# Substitutions in a nanobody against the lactose-specific EIIA component

The target was the PTS system lactose-specific EIIA component.

Target sequence: MDKTTELAFKLISLAGDAKSMAFEALAAARKKDFKAAEKMIQQCDEKINDAHQVQYQILTQECSGTCDVTLNFMMVHAQDHVMTTVLAKDLVEEQILLRKEISEK

Starting nanobody, numbered sequentially along its chain: EVQLVESGGGLVQPGGSLRLSCAASGFLLSILTMSWVRQAPGKGLEWVATIVGPGGSTDYVDSVKGRFTISRDNAKKSLYLQMNSLRAEDTAVYYCAKLYMHTGEIRYRGQGTLVTVSS

The predicted pose of the binder on its target:
């Protein structure tokens, strides 16, 4: 019902899906299924992009003075989910590359 | 292991066009979110364009909007930059780049391709 809370739940859901895909990609790499790992990272990127589109809509409205979204604790929590997911994806990519390099020695 | 190789640069007159290509090789390189950055002589790196997402959303620095078009071929792991209506200030070494999403810092880039816009 509240617009800010609705957007926050959307961000949390998108970030959660992305984070799950990143960890599944790492699990695939652990089993040396690097093609599956790459595909799951690609899917993770798509979900993060969806989350960034929601964030961009909020920023655009705020800059134009038409924003009907107010900051609340749920939105702050949602931003934490998005940012930690972005970091997790970058770290998982580095770990997958490392596992690939190790498997080739 | 991961390599990005830019090509297509050269000398062109103002108002001319060039098409830059970037071939990605090596393992586990997603090109869903890729960028072009450039470095003019004696200057720092400047972000030029990014292509993101499954819909291929694009964004550009204001100085190139309407003149440059970023595109990709995910099957070939290739990235392109079509540059039209070139100006002297576009003279730079152009790099295709994969950026860290959490910082925007360069994770990978190639050796670059020189674009010189001069009479």
């Amino acid at each position: 019902m509240d617009k800010t809370t609705e957007l926050a739940f959307k961000l949390i859901s998108l970030a959660g899906d992305a984070k799950s895909m990143a960890f599944e990609a790492l699990a695939a790499a652990r089993k040396k299924d690097f093609k599956a790992a790459e595909k799951m990272i690609q899917q993770c990127d798509e979900k993060i992009n969806d989350a960034h589109q929601v964030q961009y809509q909020i920023l655009t409205q705020e800059c134009s003075g038409t924003c009907d979204v107010t900051l609340n604790f749920m939105m702050v929590h949602a931003q934490d989910h998005v940012m930690t997911t972005v970091l997790a994806k970058d770290l998982v990519e580095e770990q997958i590359l490392l596992r690939k390099e190790i498997s080739e020695k | 292991e991961v390599q990005l190789v830019e090509s297509g640069g050269g000398l062109v007159q103002p108002g001319g066009s060039l098409r830059l290509s970037c071939a990605a090789s090596g393992f586990l390189l997603s090109i869903l979110t890729m960028s072009w950055v450039r470095q003019a002589p004696g200057k720092g790196l400047e972000w030029v364009a990014t292509i993101v997402g499954p819909g291929g959303s694009t964004d550009y620095v204001d100085s190139v909007k309407g003149r440059f078009t970023i595109s990709r071929d995910n099957a070939k792991k290739s990235l392109y930059l079509q540059m039209n209506s070139l100006r002297a200030e576009d003279t730079a070494v152009y790099y295709c780049a994969k950026l860290y999403m959490h910082t925007g810092e360069i994770r990978y880039r190639g050796q670059g391709t020189l674009v010189t816009v001069s009479s």

All structures and binding effects described here were predicted by computation, and none was measured.

## CDR3 and CDR2 at the target's acidic residues

The first variant carried Y100->R in CDR3, where the tyrosine lay against target D90 and hydrogen-bonded to target E94. The prediction was a probable loss in affinity, so the starting design remained the running best. No reliable binding pose emerged. Arginine might seem a natural partner for two acids, but its charge apparently could not replace the ring and hydroxyl.

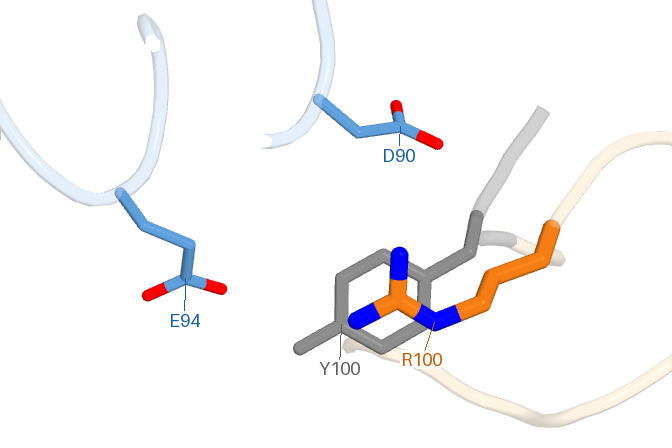
Y100->R overlaid on the earlier pose, with the old side chain gray, the new one orange, and target D90 and E94 blue. Throughout, dashed lines are the polar contacts of just the one model drawn; a bond that most other predictions lack is treated as absent in the text.

The next variant combined P54->N, at a CDR2 proline resting on target E46, with Y100->N beside target D90 and E94. Under this pair, predicted binding was worse. The nanobody could not be placed with confidence, and the cost could not be divided between the two lost rings.

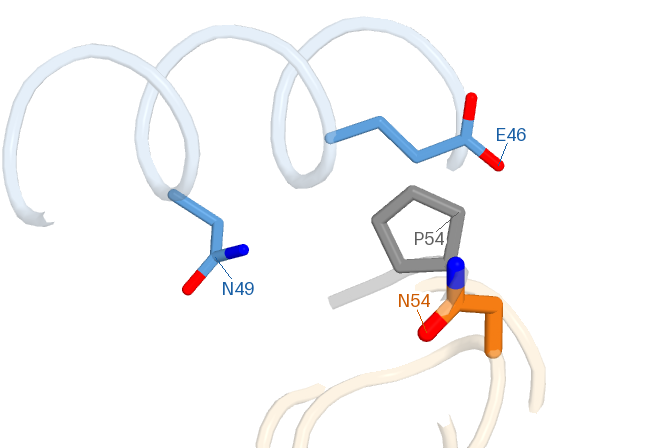
P54->N overlaid on the earlier pose, near target E46 and N49.

## The leucines of CDR1

L32->E replaced a leucine in contact with target Q42. In this variant, modelled recognition of the target was poorer than in the running best. Its pose was uncertain, but a new carboxylate near target D45 and E46 would plausibly be repelled.

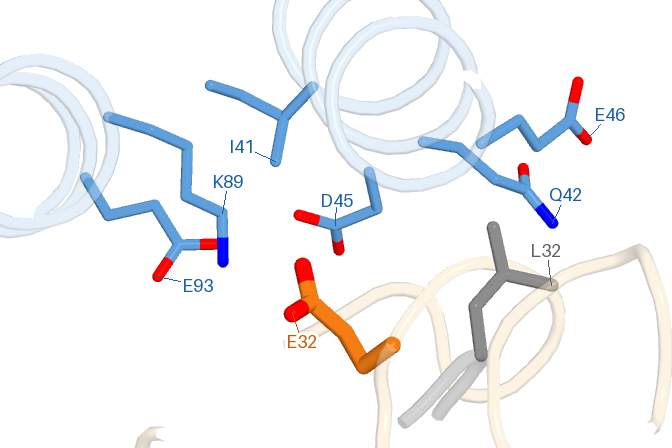
L32->E overlaid on the earlier pose, near target Q42, D45 and E46.

L29->N changed a leucine that only grazed target E38. In its presence, predicted binding appeared diminished, and no dependable pose was found. So faint a contact did not explain the loss, though the leucine may have helped shape the loop.

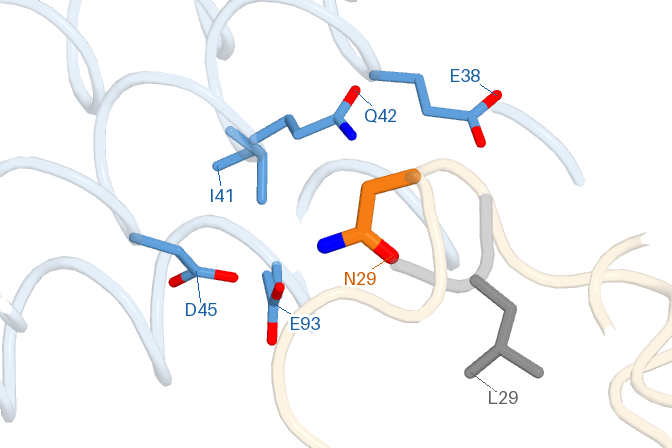
L29->N overlaid on the earlier pose, near target E38, I41 and Q42.

L28->N made the same exchange at a leucine lightly touching target E38 and L97. Against the running best, it likely lost on computed binding. The geometry was unresolved, but a polar amide may have been a poor neighbor for target F34, I96 and L97.

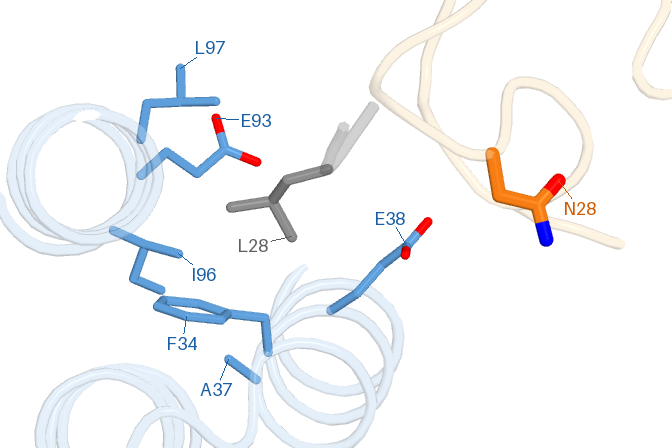
L28->N overlaid on the earlier pose, near target F34, E38, I96 and L97.

## CDR3 and CDR2 along the target helices

M101->W and H102->F came together in CDR3. The methionine contacted target I48 and K89, and the histidine target V86, L87 and D90. Both backbones hydrogen-bonded to D90, as did the histidine side chain. This binder was predicted to bind more weakly than the running best, and it had no trustworthy pose. Phenylalanine cannot supply histidine's side-chain hydrogen bond and tryptophan needs more room, so either could have contributed.

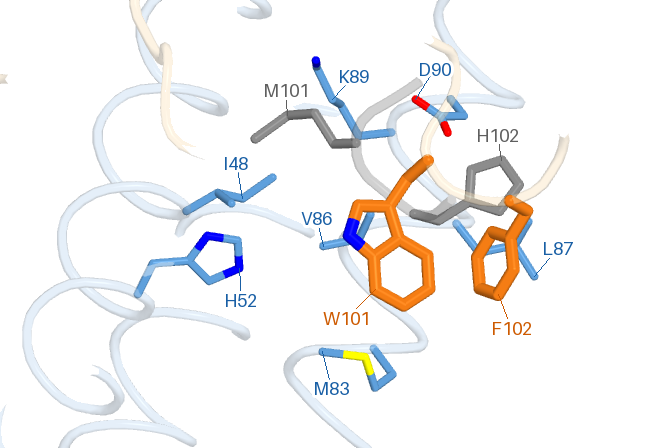
M101->W and H102->F with target I48, V86, L87, K89 and D90.

V52->S altered a CDR2 valine that sat against target N49. The prediction was a probable gain in affinity, and the variant became the running best. The serine only brushed target D45, but the whole binder shifted. Its L28 met target F34, its I31 met target E38, and its S30 hydrogen-bonded to that glutamate. In exchange, binder F27 left target K100, binder L32 left target Q42, and binder Y100 lost its hydrogen bond to target E94. The smaller side chain probably helped by letting the loops settle differently.

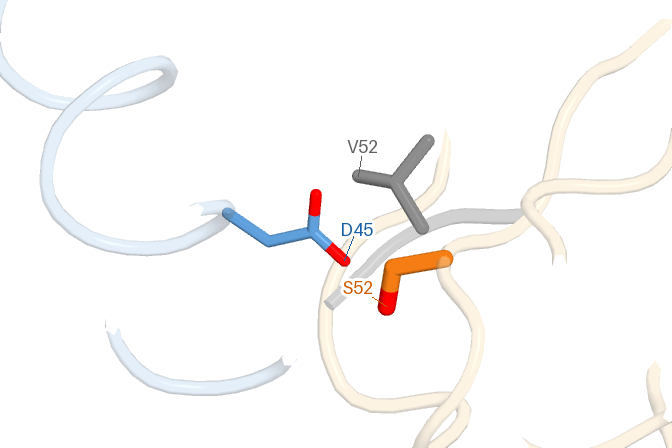
V52->S beside target D45, with the old binder overlaid on the new pose.

With S52 carried forward, M101->W was paired with R107->E. The methionine now contacted target V86 and K89 and kept its backbone bond to target D90, while the arginine formed a salt bridge with target E94. Under these substitutions, predicted binding was far worse. No pose was dependable, but the charge reversal would be expected to turn attraction to E94 into repulsion.

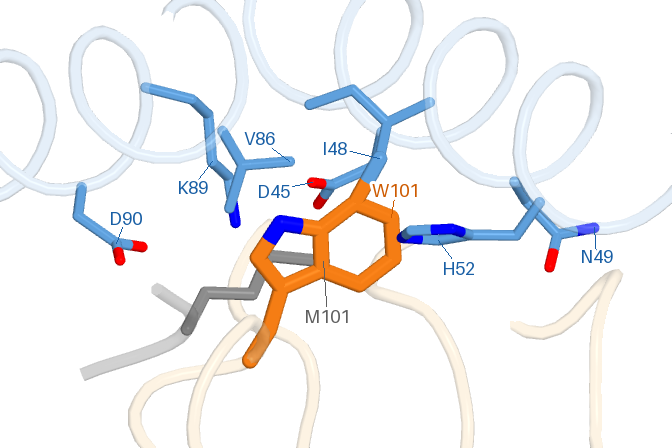
M101->W with target I48, V86, K89 and D90.

Another variant joined M101->W to Y100->R, changing both that methionine and the tyrosine lying on target D90. Its modelled recognition of the target was far poorer than that of the running best. The model offered no clear placement, although two adjacent changes could have disturbed the loop's fit around D90.

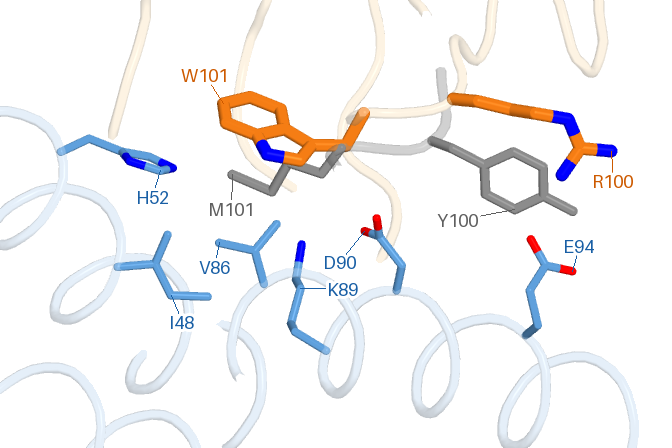
M101->W and Y100->R with target V86, K89, D90 and E94.

M101->W was then tried alone, at the same contacts with target V86, K89 and D90. In its presence, predicted binding appeared diminished, again without a settled pose. A rigid indole probably fitted less well than flexible methionine. The loss was smaller than in the preceding two variants, suggesting that R107->E and Y100->R had each added a cost.

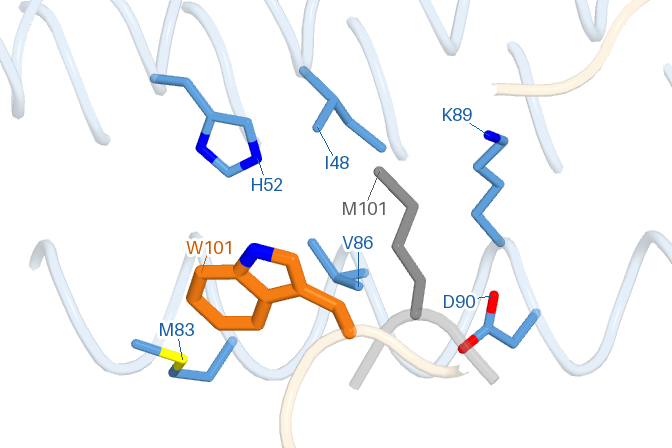
M101->W with target I48, H52, M83, V86, K89 and D90.

## CDR1 and the patch around target F34 and L97

L28->G and R107->Y replaced a leucine resting on target F34 and the arginine paired with target E94. Against the running best, the pair likely lost on computed binding by a wide margin. The pose was undetermined. Removing a hydrophobic side chain and removing a salt bridge were both plausible causes.

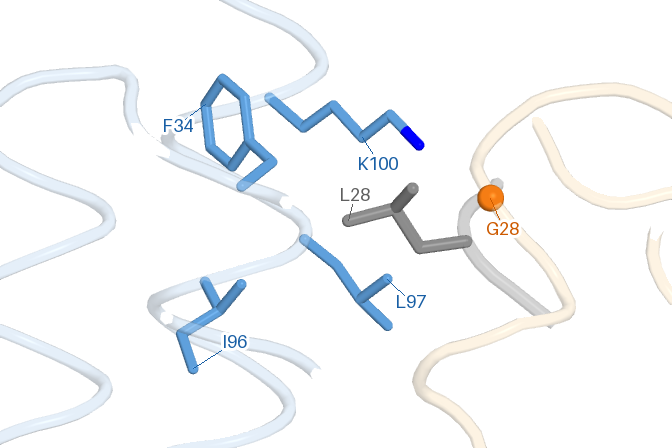
L28->G with target F34, I96, L97 and K100.

F27->Y changed a ring in contact with target L97, while S57->K changed a CDR2 serine that scarcely reached target N49. This binder was predicted to bind far more strongly and became the running best. In a shifted pose, its Y27 hydrogen-bonded to target E38 and lay against target I96, L97 and K100, and its K57 formed a salt bridge with target D50.

Binder L28 moved from target F34 to L97, binder I31 gained a backbone hydrogen bond to target Q42, and binder S30 let go of target E38. Both new side chains seemed suited to their acidic partners, but this variant could not separate their effects.

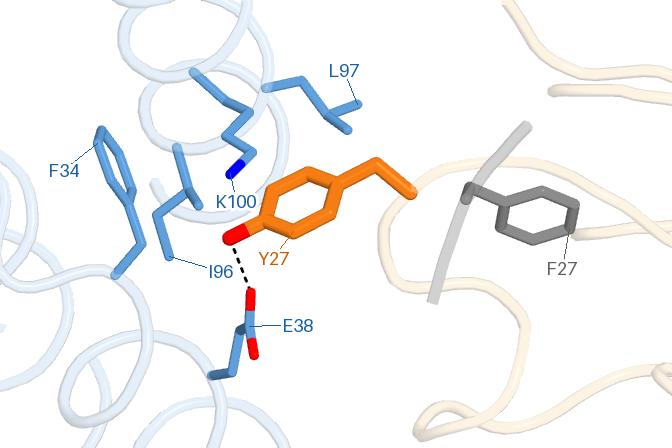
F27->Y with target F34, E38, I96, L97 and K100, the old binder overlaid on the new pose.

On that background, I31->Y replaced an isoleucine that touched target E38 and Q42 and bonded to the latter through its backbone. The prediction was a probable large loss in affinity. The tyrosine still touched both residues, but the backbone bond disappeared, along with binder Y27's hydrogen bond to target E38 and binder L32's contact with target D45. The larger ring likely pushed the loop out of position.

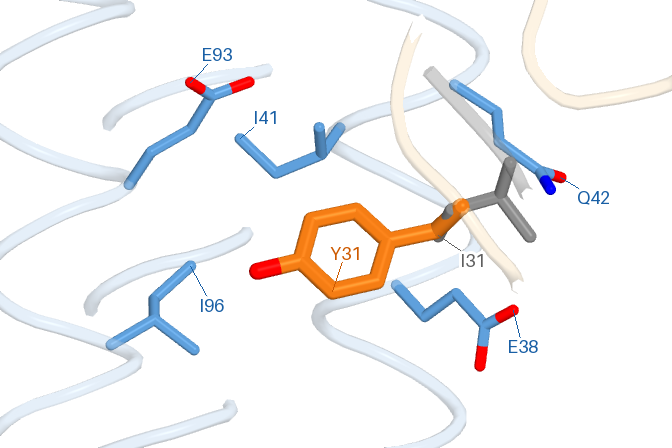
I31->Y with target E38, I41 and Q42.

Y27->M and S52->K replaced the tyrosine spanning target E38, I96, L97 and K100 and a serine just within reach of target E46 and N49. Under this pair, predicted binding was far worse. The methionine only skimmed target L97, and the lysine only skimmed target N49. The binder shifted, bringing its L28, I31 and L32 against target K100, I96 and L97, respectively, and pulling I31 off target Q42. Either the missing ring at 27 or the added length at 52 could have been responsible.

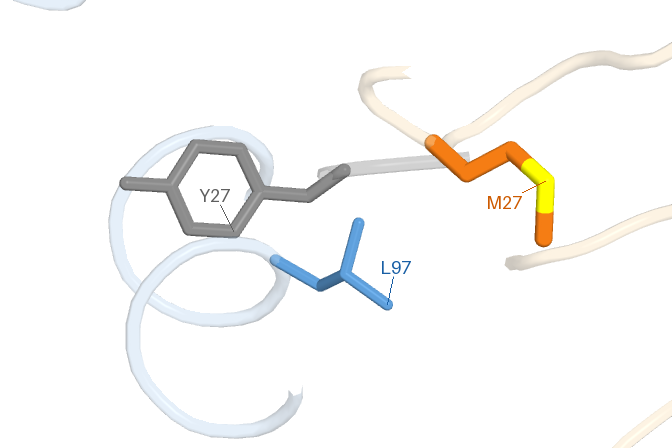
Y27->M beside target L97, with the old binder overlaid on the new pose.

Y27->F removed the hydroxyl from the ring bonded to target E38, and I31->G removed the side chain lying on target E38 and Q42. In this variant, modelled recognition improved, making it the running best. Binder F27 contacted target F34, E38, I96, L97 and K100, while the glycine hardly met target Q42. Binder L28 gained a backbone hydrogen bond to target E38 and contacts with target I41 and E93. Binder L32 left target E93, and binder K98 no longer sat near the like charge of target K89.

Glycine may have let the loop lie closer, though its effect was not isolated. With phenylalanine restored, the tyrosine hydroxyl appeared dispensable in this setting.

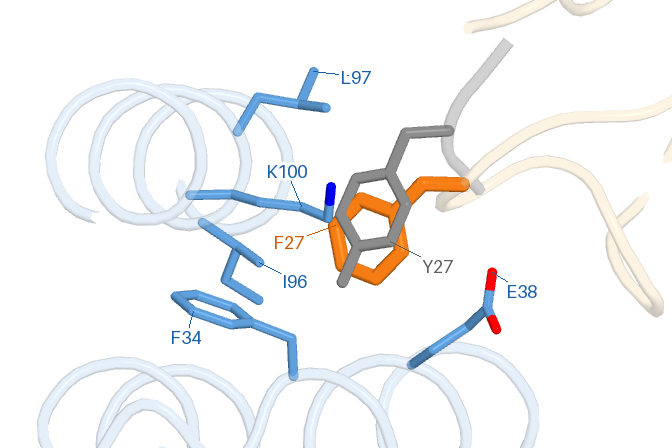
Y27->F with target F34, E38, I96, L97 and K100.

## The polar face from target Q42 to Q53

T33->H changed a CDR1 threonine that hydrogen-bonded to target D45 and N49 and also bonded to D45 through its backbone. In its presence, predicted binding appeared greatly diminished. Histidine touched D45 and kept a side-chain bond to it, but lost the backbone bond and the link to N49. Binder K57 lost a salt bridge to target E46, and binder K98 again approached target K89. A regained hydrogen bond from binder Y100 to target E94 did not compensate. Threonine's short reach probably suited this closely spaced network.

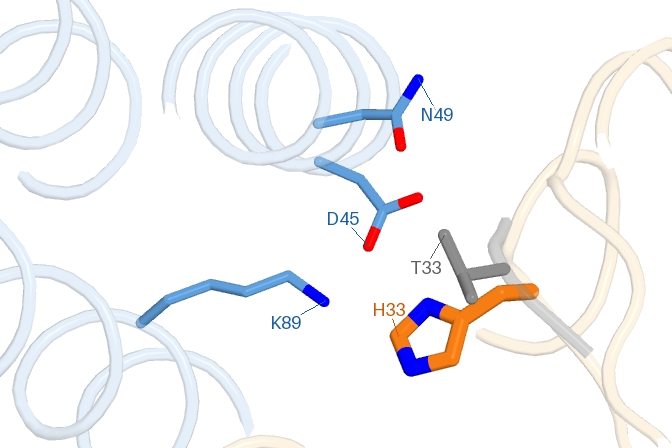
T33->H with target D45, N49 and K89.

L32->Y and K57->P came next. The leucine nestled against target I41, Q42 and D45, while the lysine formed salt bridges with target E46 and D50 and touched target Q53. Against the running best, the pair likely lost heavily on computed binding. No convincing pose emerged. Proline removed a positive charge and restricted the backbone, while tyrosine may have crowded the helix.

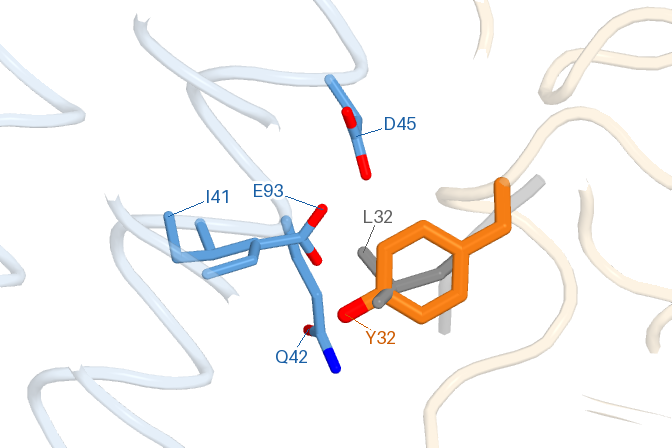
L32->Y with target I41, Q42, D45 and E93.

S52->L replaced the serine in marginal contact with target E46 and N49. This binder was predicted to bind far more weakly than the running best, and its placement was uncertain. Together with the valine and lysine results, this suggested that position 52 needed a small, perhaps also polar, side chain even though it made little contact.

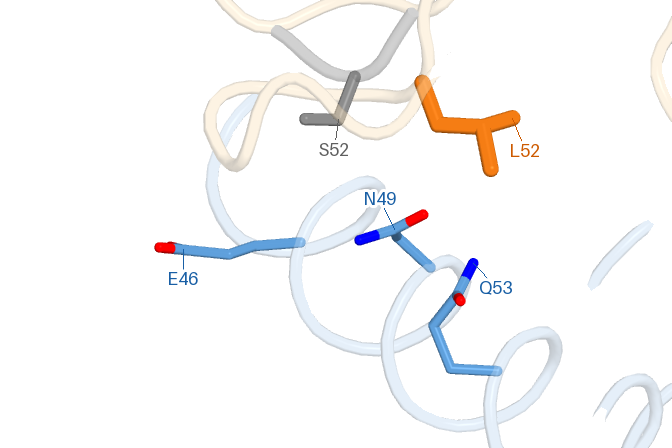
S52->L with target E46, N49 and Q53.

P54->Y changed the proline resting on target E46. The prediction was probably no real difference in affinity, so proline was kept. The tyrosine hydrogen-bonded to target Q42, while binder L28 lost contact with target I96. The gained and lost contacts may have roughly cancelled.

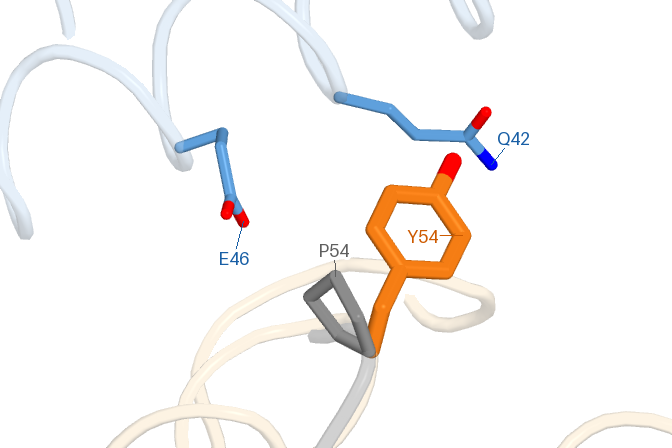
P54->Y with target Q42 and E46.

## The interface as a whole

The best design overall carried I31->G, V52->S and S57->K. It had a confidently modelled interface and was predicted to bind far better than the start.

Final sequence: EVQLVESGGGLVQPGGSLRLSCAASGFLLSGLTMSWVRQAPGKGLEWVATISGPGGKTDYVDSVKGRFTISRDNAKKSLYLQMNSLRAEDTAVYYCAKLYMHTGEIRYRGQGTLVTVSS

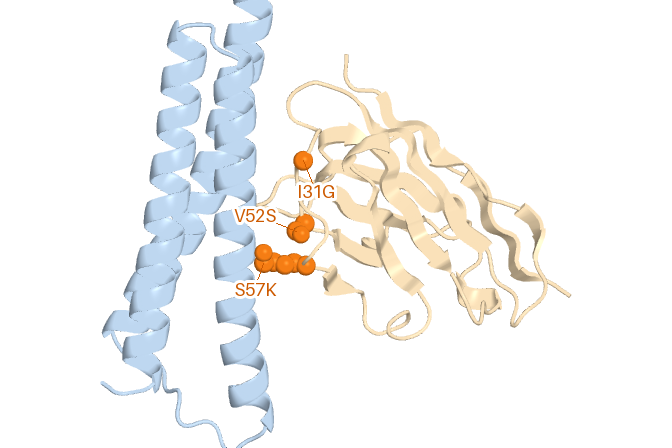
The final complex, with the target pale blue, the binder pale orange and the side chains that differ from the start as orange spheres.

The predictions favored a binder that covered the target's hydrophobic patch with CDR1. That meant an aromatic ring at 27 against target F34, I96 and L97, with leucines at 28 and 32 reaching target I41. They also favored keeping binder L29, small residues at 31 and 52, and threonine at 33 for hydrogen bonds to target D45 and N49.

Positive charge was favored where it met particular acids: binder K57 with target E46 and D50, binder K98 with target E93, and binder R107 with target E94. Around target D90, the preferred binder residues remained aromatic Y100, flexible M101 and hydrogen-bonding H102. Position 54 accepted proline or tyrosine.

The predictions argued against bulky residues at 31, 33 and 52, tryptophan at 101, arginine at 100, polar replacements for the CDR1 leucines, and new acids facing this already acidic surface.